# Nanobody design against a catechol 2,3-dioxygenase-like enzyme

An arginine on a loop, flanked by a glutamate and a histidine, was the most distinctive residue of this site on the target, a catechol 2,3-dioxygenase-like lactoylglutathione lyase family enzyme. Every structure and effect on binding described here came from computation, not experiment.

Target sequence: MADDAPPRMRATSVSIGTPRPRQAAAFYAALLGWRVTADDGPGPGEPPEAGWAQVAPPRGETGLTINLEHERHFVAPVWPARPGEPLASQHLDVQVDGDLDAAVAHALACGARLADPQPQGDVRVMLDPDGHPFCLFV

Starting nanobody: QVKLEESGGGLVQAGGSLRLSCAASGSVSSIILMGWFRQAPGKEREFVADINISNNKEYYADSVKGRFTIYRDNYKNTVYLQMNSLKPEDTAVYYCNAVVLLRGKQYWGQGTQVTVSS

Computed backbone of the complex, before any changes:
């Protein structure tokens, strides 16, 4: 009987669509204390926003890299979800060591916005500069 | 890799029509958008229209809405741009463009000239 184990695979990145990949990458780099590790674009004759950028954990740390990919027809998601409106089907959860209020202040200084409403005391729902929700939690 | 070949350009009088074709070959299953940009002399290349390959949603620049129609042949990896009610300001080199899934890499054709005379 052949081995039934799944193929060996590793998730290496998550990709986030954005109208401004390099600005989005700068936001996540500042938010997380991570590095911009790649970018690609724009090519000849392409708009300045074209291409993508990548943000990765500091050397020696593990984690999925984040790819910020240009979406030509980007429409900001609506949070909380409303029928018929653009859906944020995925989001980042960002664990905070210690002071959640300080983390919120940091995120705001980086260019995030605080979302409305806030469903829990131990979570803060934030919006990145393009309107993607993400969660800070303790 | 994706290779794009345009055809259908030419000279036409204002008010006339042309149809551009773009045939894709190579790694075509990875394409998520196909469409057209144009560049007039001394101007930046600008978006004209494209179509999402998975759901056929069409997108148009405001300057061409109602006059241009993009559509595709599902079986031939070919996208068409029907250009009606042409104006002299539509004069440009029209470039086929494809966007592929992995990292949104773009591919471009060599361009086809469209000239609209007064």
């Amino acid at each position: 009987m052949a081995d039934d184990a799944p193929p060996r695979m590793r998730a290496t990145s998550v990709s986030i669509g954005t109208p401004r990949p390099r600005q989005a990458a700068a936001f996540y780099a500042a938010l997380l204390g991570w590095r911009v590790t790649a970018d690609d674009g724009p090519g000849p004759g392409e708009p300045p926003e074209a291409g993508w950028a990548q943000v990765a954990p500091p050397r020696g740390e593990t984690g999925l890299t984040i790819n910020l990919e240009h979406e030509r027809h980007f429409v900001a998601p609506v949070w909380p979800a409303r029928p018929g409106e653009p859906l944020a089907s995925q989001h980042l959860d960002v664990q905070v060591d210690g002071d959640l209020d300080a983390a919120v202040a940091h995120a705001l200084a980086c260019g995030a916005r605080l979302a409305d409403p806030q469903p829990q005391g131990d979570v803060r729902v934030m919006l990145d500069p393009d309107g993607h929700p993400f969660c800070l939690f303790v | 890799q994706v290779k794009l070949e345009e055809s259908g350009g030419g000279l036409v009088q204002a008010g006339g029509s042309l149809r551009l074709s773009c045939a894709a070959s190579g790694s075509v299953s990875s394409i998520i958008l196909m469409g057209w940009f144009r560049q007039a002399p001394g101007k930046e290349r600008e978006f004209v229209a494209d179509i999402n390959i998975s759901n056929n949603k069409e997108y148009y620049a405001d300057s061409v809405k109602g006059r241009f129609t993009i559509y595709r042949d599902n079986y031939k990896n070919t996208v068409y741009l029907q250009m009606n009610s042409l104006k002299p300001e539509d004069t440009a080199v029209y470039y086929c463009n494809a966007v592929v899934l992995l990292r949104g890499k773009q591919y471009w054709g060599q361009g086809t000239q469209v000239t609209v005379s007064s």

Residues were numbered sequentially along each chain, not by an antibody scheme. In the starting model, that arginine, target R72, formed a salt bridge with binder D50, hydrogen-bonded to binder N97 and Q106, and lay against binder F37 and F47. Each mutant was made from the current lead, initially the starting nanobody.

## CDR2 and CDR3 around target R72

N55D, in the binder's CDR2, was predicted to destabilize the complex and was dropped. N55 had made no consistent contact with the target, and the mutant could not be placed reliably. The edit added a negative charge with little change in shape, but the contacts did not explain the loss.

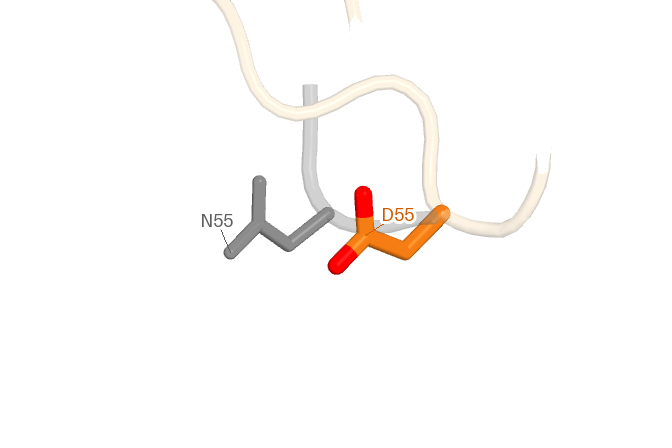
N55D, with no target residue near enough to draw; close-ups show the old side chain in gray, the new one in orange and target residues in blue. Here and below, any dashes link polar atoms that lie close in one sampled model; the discussion ignores those that don't recur across predictions.

D50E, also in CDR2, was predicted to destabilize the complex greatly and was rejected. Besides pairing with target R72, D50 had hydrogen-bonded to target H73 and rested against it. The mutant gave no dependable pose. Because glutamate keeps the charge but adds a methylene, the exact reach of the carboxylate probably mattered.

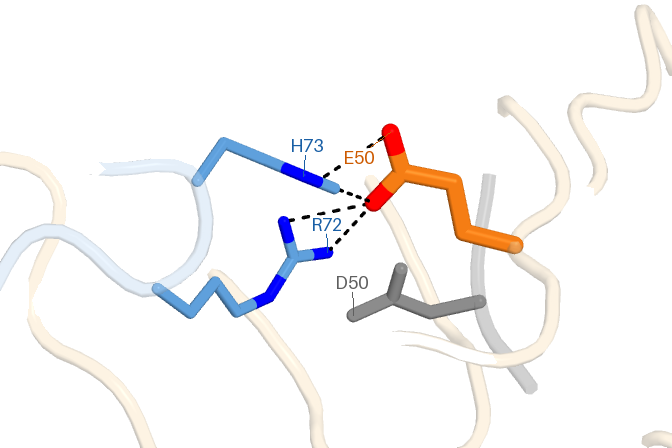
D50E with target R72 and H73.

The CDR3 edits N97W and R103Y together brought a large predicted destabilization, and neither was kept. Binder N97 had hydrogen-bonded to target R72, while binder R103 had lain against target W52. The mutant's placement was uncertain. A bulky indole may have crowded the target arginine, but neither edit was tried alone, so the cause remained open.

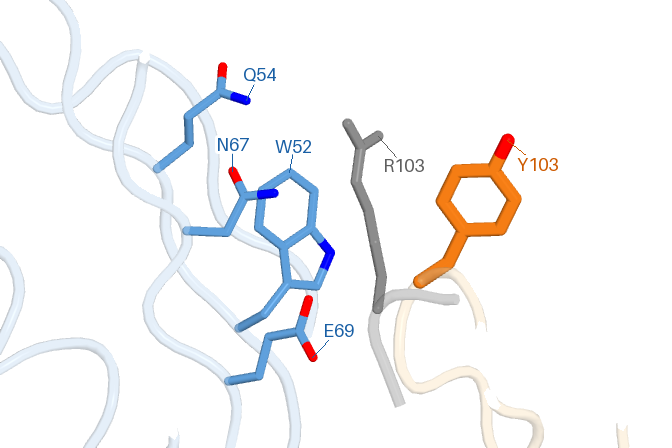
R103Y, laid onto the earlier design's pose, with target W52, Q54, N67 and E69.

Q106N, further along CDR3, was predicted to stabilize the complex, and this mutant became the current lead. Asparagine preserved the glutamine's hydrogen bond to target R72 and added packing against target E46. The shorter amide seemed to fit better between these oppositely charged residues.

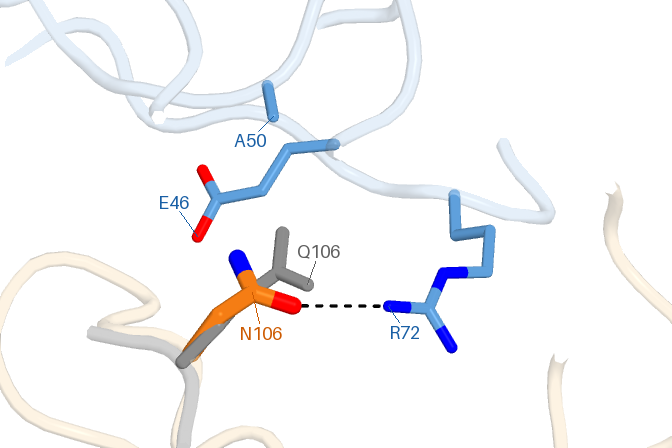
Q106N with target E46, A50 and R72.

## The target histidines H73 and H70

Y59F, in CDR2, left predicted stability about the same, so tyrosine stayed. Both rings rested against target H73, which suggested that the aromatic surface supplied the useful contact and the hydroxyl added little.

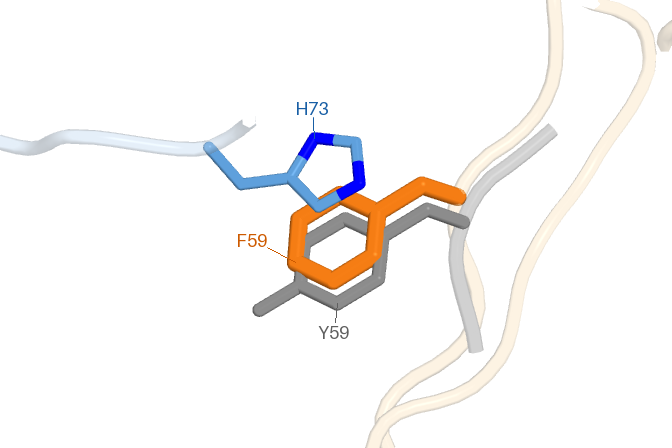
Y59F with target H73.

Made together in CDR3, L102R and G104S were predicted to stabilize the complex, and both were carried forward. Neither leucine nor arginine at binder position 102 held a lasting contact. G104 had only grazed target E69, whereas serine packed against target H70 and hydrogen-bonded to its backbone. A small hydroxyl side chain is well suited to reaching an exposed peptide group, making this a plausible source of the gain, although no mutant separated the two edits. Binder L33 also gained contact with target R72.

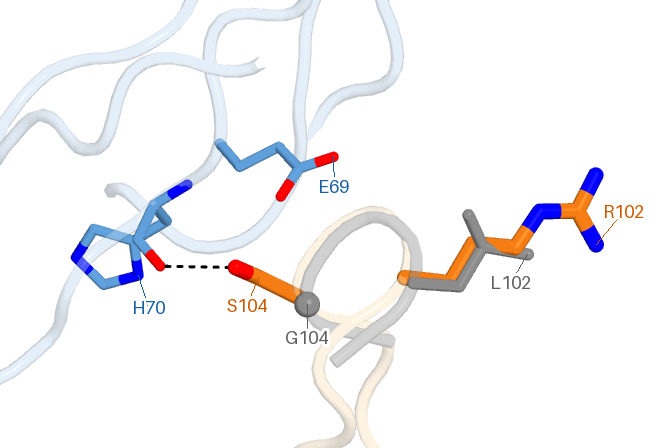
G104S and L102R with target E69 and H70.

## CDR1 and CDR3 at the acidic flanks

M34L, in CDR1, made no appreciable difference to predicted stability and was not adopted. Neither side chain engaged the target consistently, so this hydrophobic swap apparently left the interface alone.

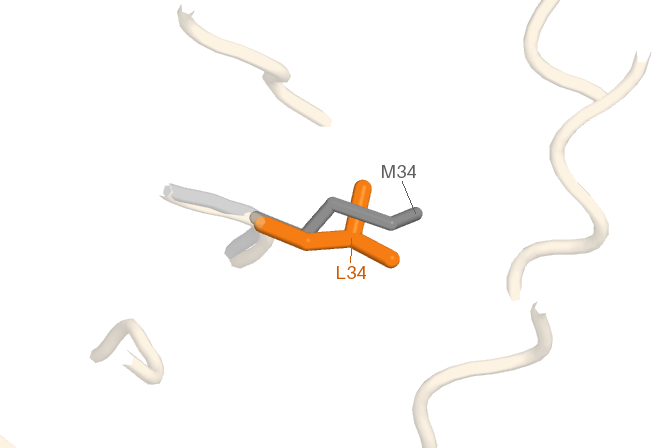
M34L, with no target residue close enough to be drawn.

L33M in CDR1, combined with N106T in CDR3, was predicted to destabilize the complex severely, and the current lead stood. Binder L33 had packed against target R72 and H73, but methionine only brushed H73. Threonine at binder position 106 formed a hydrogen bond to target E46 while losing the one to R72. Both edits thus withdrew contacts from the target arginine, a likely reason for the decline, though their shares could not be separated.

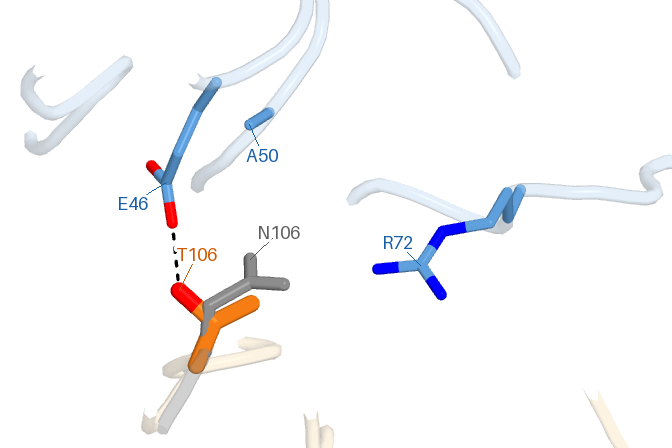
N106T with target E46, A50 and R72.

The CDR1 edit I32K was predicted to stabilize the complex and joined the current lead. Isoleucine had found no regular partner on the target, whereas lysine formed a salt bridge with target E71. Its long, flexible, positively charged side chain appeared to extend the interface to an acid that the nonpolar residue could not use.

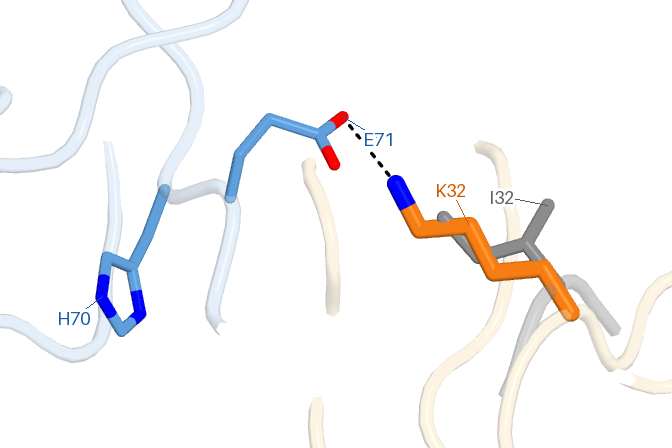
I32K with target H70 and E71.

M34L was tried again, now with K32 nearby in CDR1, and was predicted to be essentially neutral. As before, neither residue made a persistent target contact, and methionine was retained.

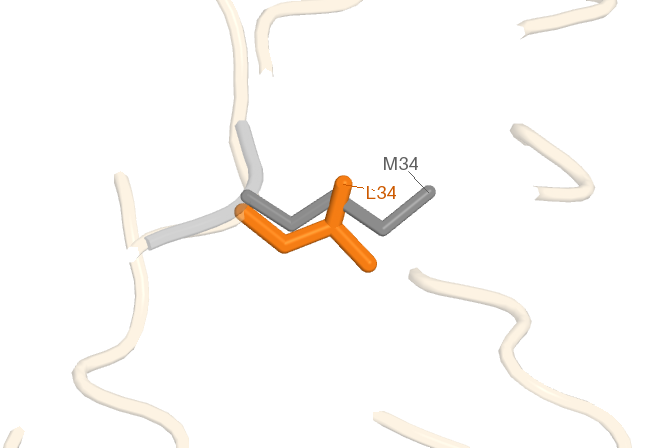
M34L in the K32 background, with no target residue within drawing range.

For N106H, in CDR3, the prediction was a sharply destabilized complex, so asparagine remained. Histidine still lay against target E46 but lacked the hydrogen bond to target R72. That bond had also disappeared in the mutant carrying threonine, while glutamine had made it without the E46 packing. Asparagine probably did best because it supplied both.

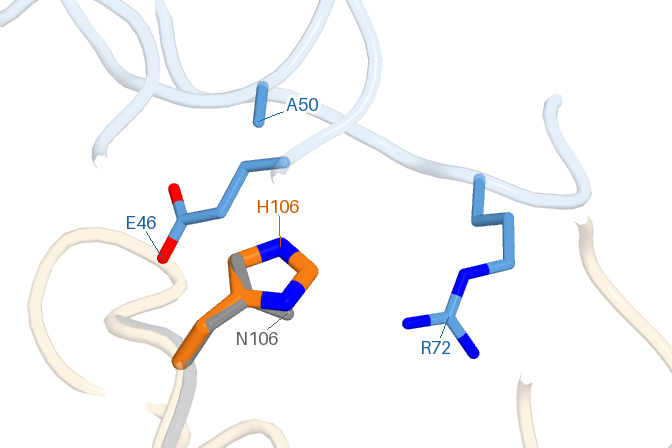
N106H with target E46, A50 and R72.

## CDR3 and CDR2 along the target's E69 to H73 stretch

V100T, in CDR3, was predicted neither to stabilize nor to destabilize the complex noticeably, and valine stayed. Replacing a methyl with a hydroxyl changed polarity at similar size, but neither side chain had a steady partner on the target.

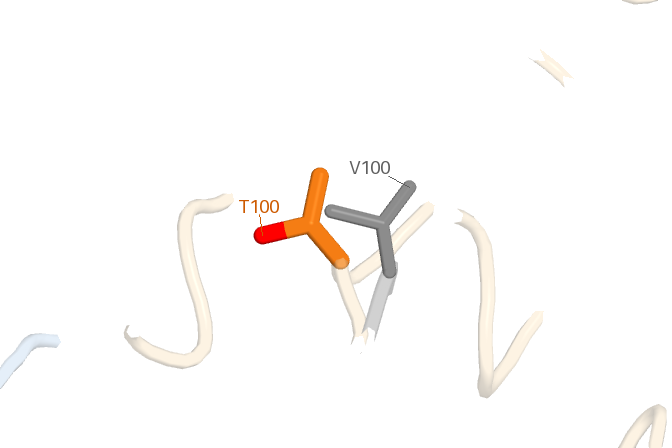
V100T, with no target residue near enough to show.

Y59R, in CDR2, was predicted to destabilize the complex markedly and was discarded. Tyrosine had leaned on target H73, and no trustworthy pose emerged with arginine. Given that phenylalanine had been tolerated, the likely problem was trading a neutral aromatic ring for a flexible, charged chain.

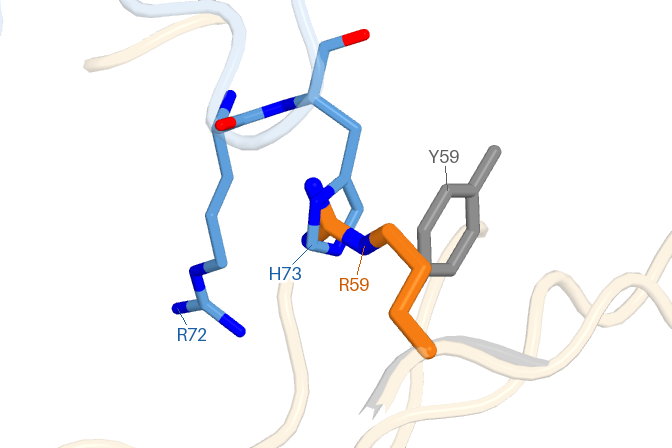
Y59R, laid onto the earlier design's pose, with target R72 and H73.

S104I, in CDR3, caused a large predicted destabilization and was not kept. Isoleucine packed against target E69, but its side chain could not replace serine's hydrogen bond to the backbone of target H70. Nonpolar bulk beside an acid seemed a poor exchange for that bond. This supported a role for serine without settling whether L102R had also helped.

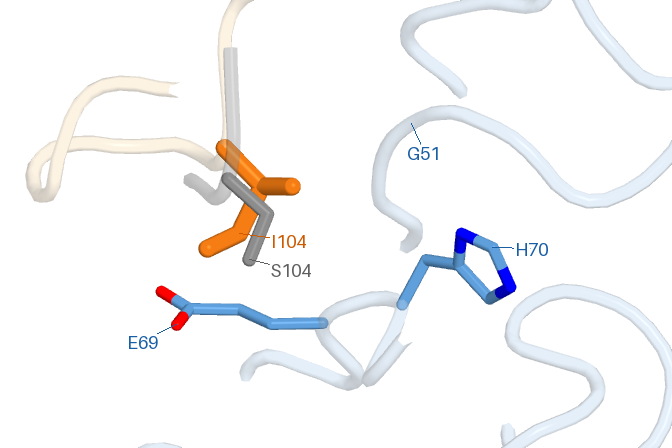
S104I with target G51, E69 and H70.

Y59D, in CDR2, was predicted to destabilize the complex substantially, leaving the current lead unchanged. In place of the ring's contact with target H73, aspartate formed a salt bridge with target R59 in a shifted pose. Binder K32 lost its salt bridge to target E71, binder L33 left target H73, and binder N106 no longer packed against target E46. The new charge pair evidently did not repay those losses, and the result again pointed to a need for an aromatic ring here.

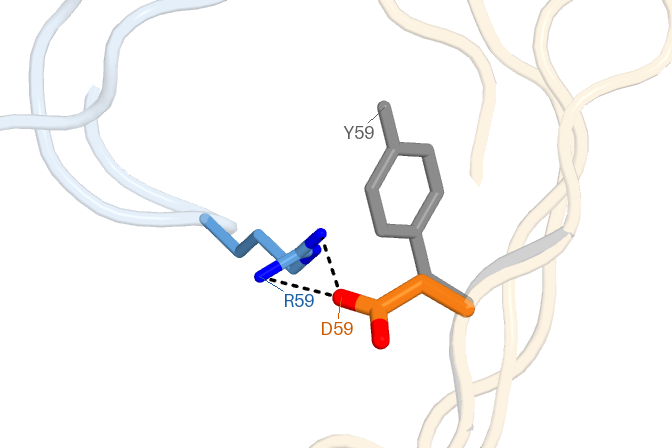
Y59D with target R59, the old binder laid onto the new pose.

## The whole interface

The best design overall carried I32K, L102R, G104S and Q106N. It was predicted to form a far more stable complex than the starting nanobody, although confidence in its modelled interface was only moderate.

Final nanobody: QVKLEESGGGLVQAGGSLRLSCAASGSVSSIKLMGWFRQAPGKEREFVADINISNNKEYYADSVKGRFTIYRDNYKNTVYLQMNSLKPEDTAVYYCNAVVLRRSKNYWGQGTQVTVSS

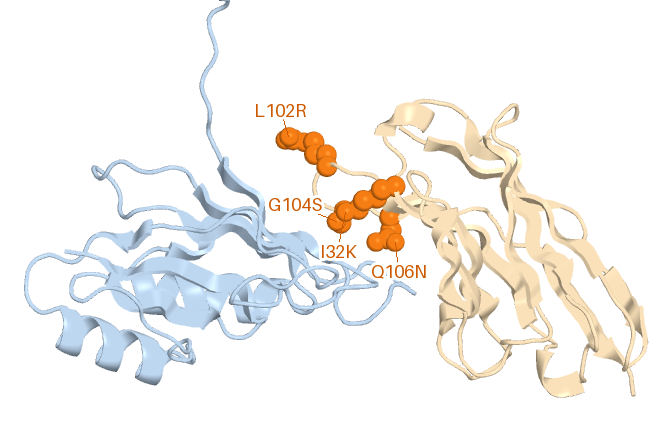
The final complex, with the target in pale blue, the binder in pale orange and side chains that differ from the start as orange spheres.

The predictions favored a binder that closely surrounded target R72 and H73. On the binder, that meant a short acid at 50, small amides at 97 and 106, leucine at 33 and an aromatic ring at 59, though positions 33 and 97 were changed only in paired edits. Along the same stretch, they favored lysine at binder position 32 for target E71 and a small hydrogen-bonding residue at 104 for the target H70 backbone.

The framework supplied further contacts that were never varied: binder F37 against target P47 and R72, binder F47 against target R72 and H73, binder R45 against target G45, and binder W108 hydrogen-bonded to target E46. In CDR3, R103 lay on target W52 and bonded through its backbone to target E69. Conservative swaps at binder positions 34 and 100 made little difference.

The predictions argued against lengthening the binder's acid at 50, adding an acid at 55, replacing the ring at 59 with either charge, putting hydrophobic bulk at 104, or giving up the hydrogen bond from 106 to target R72.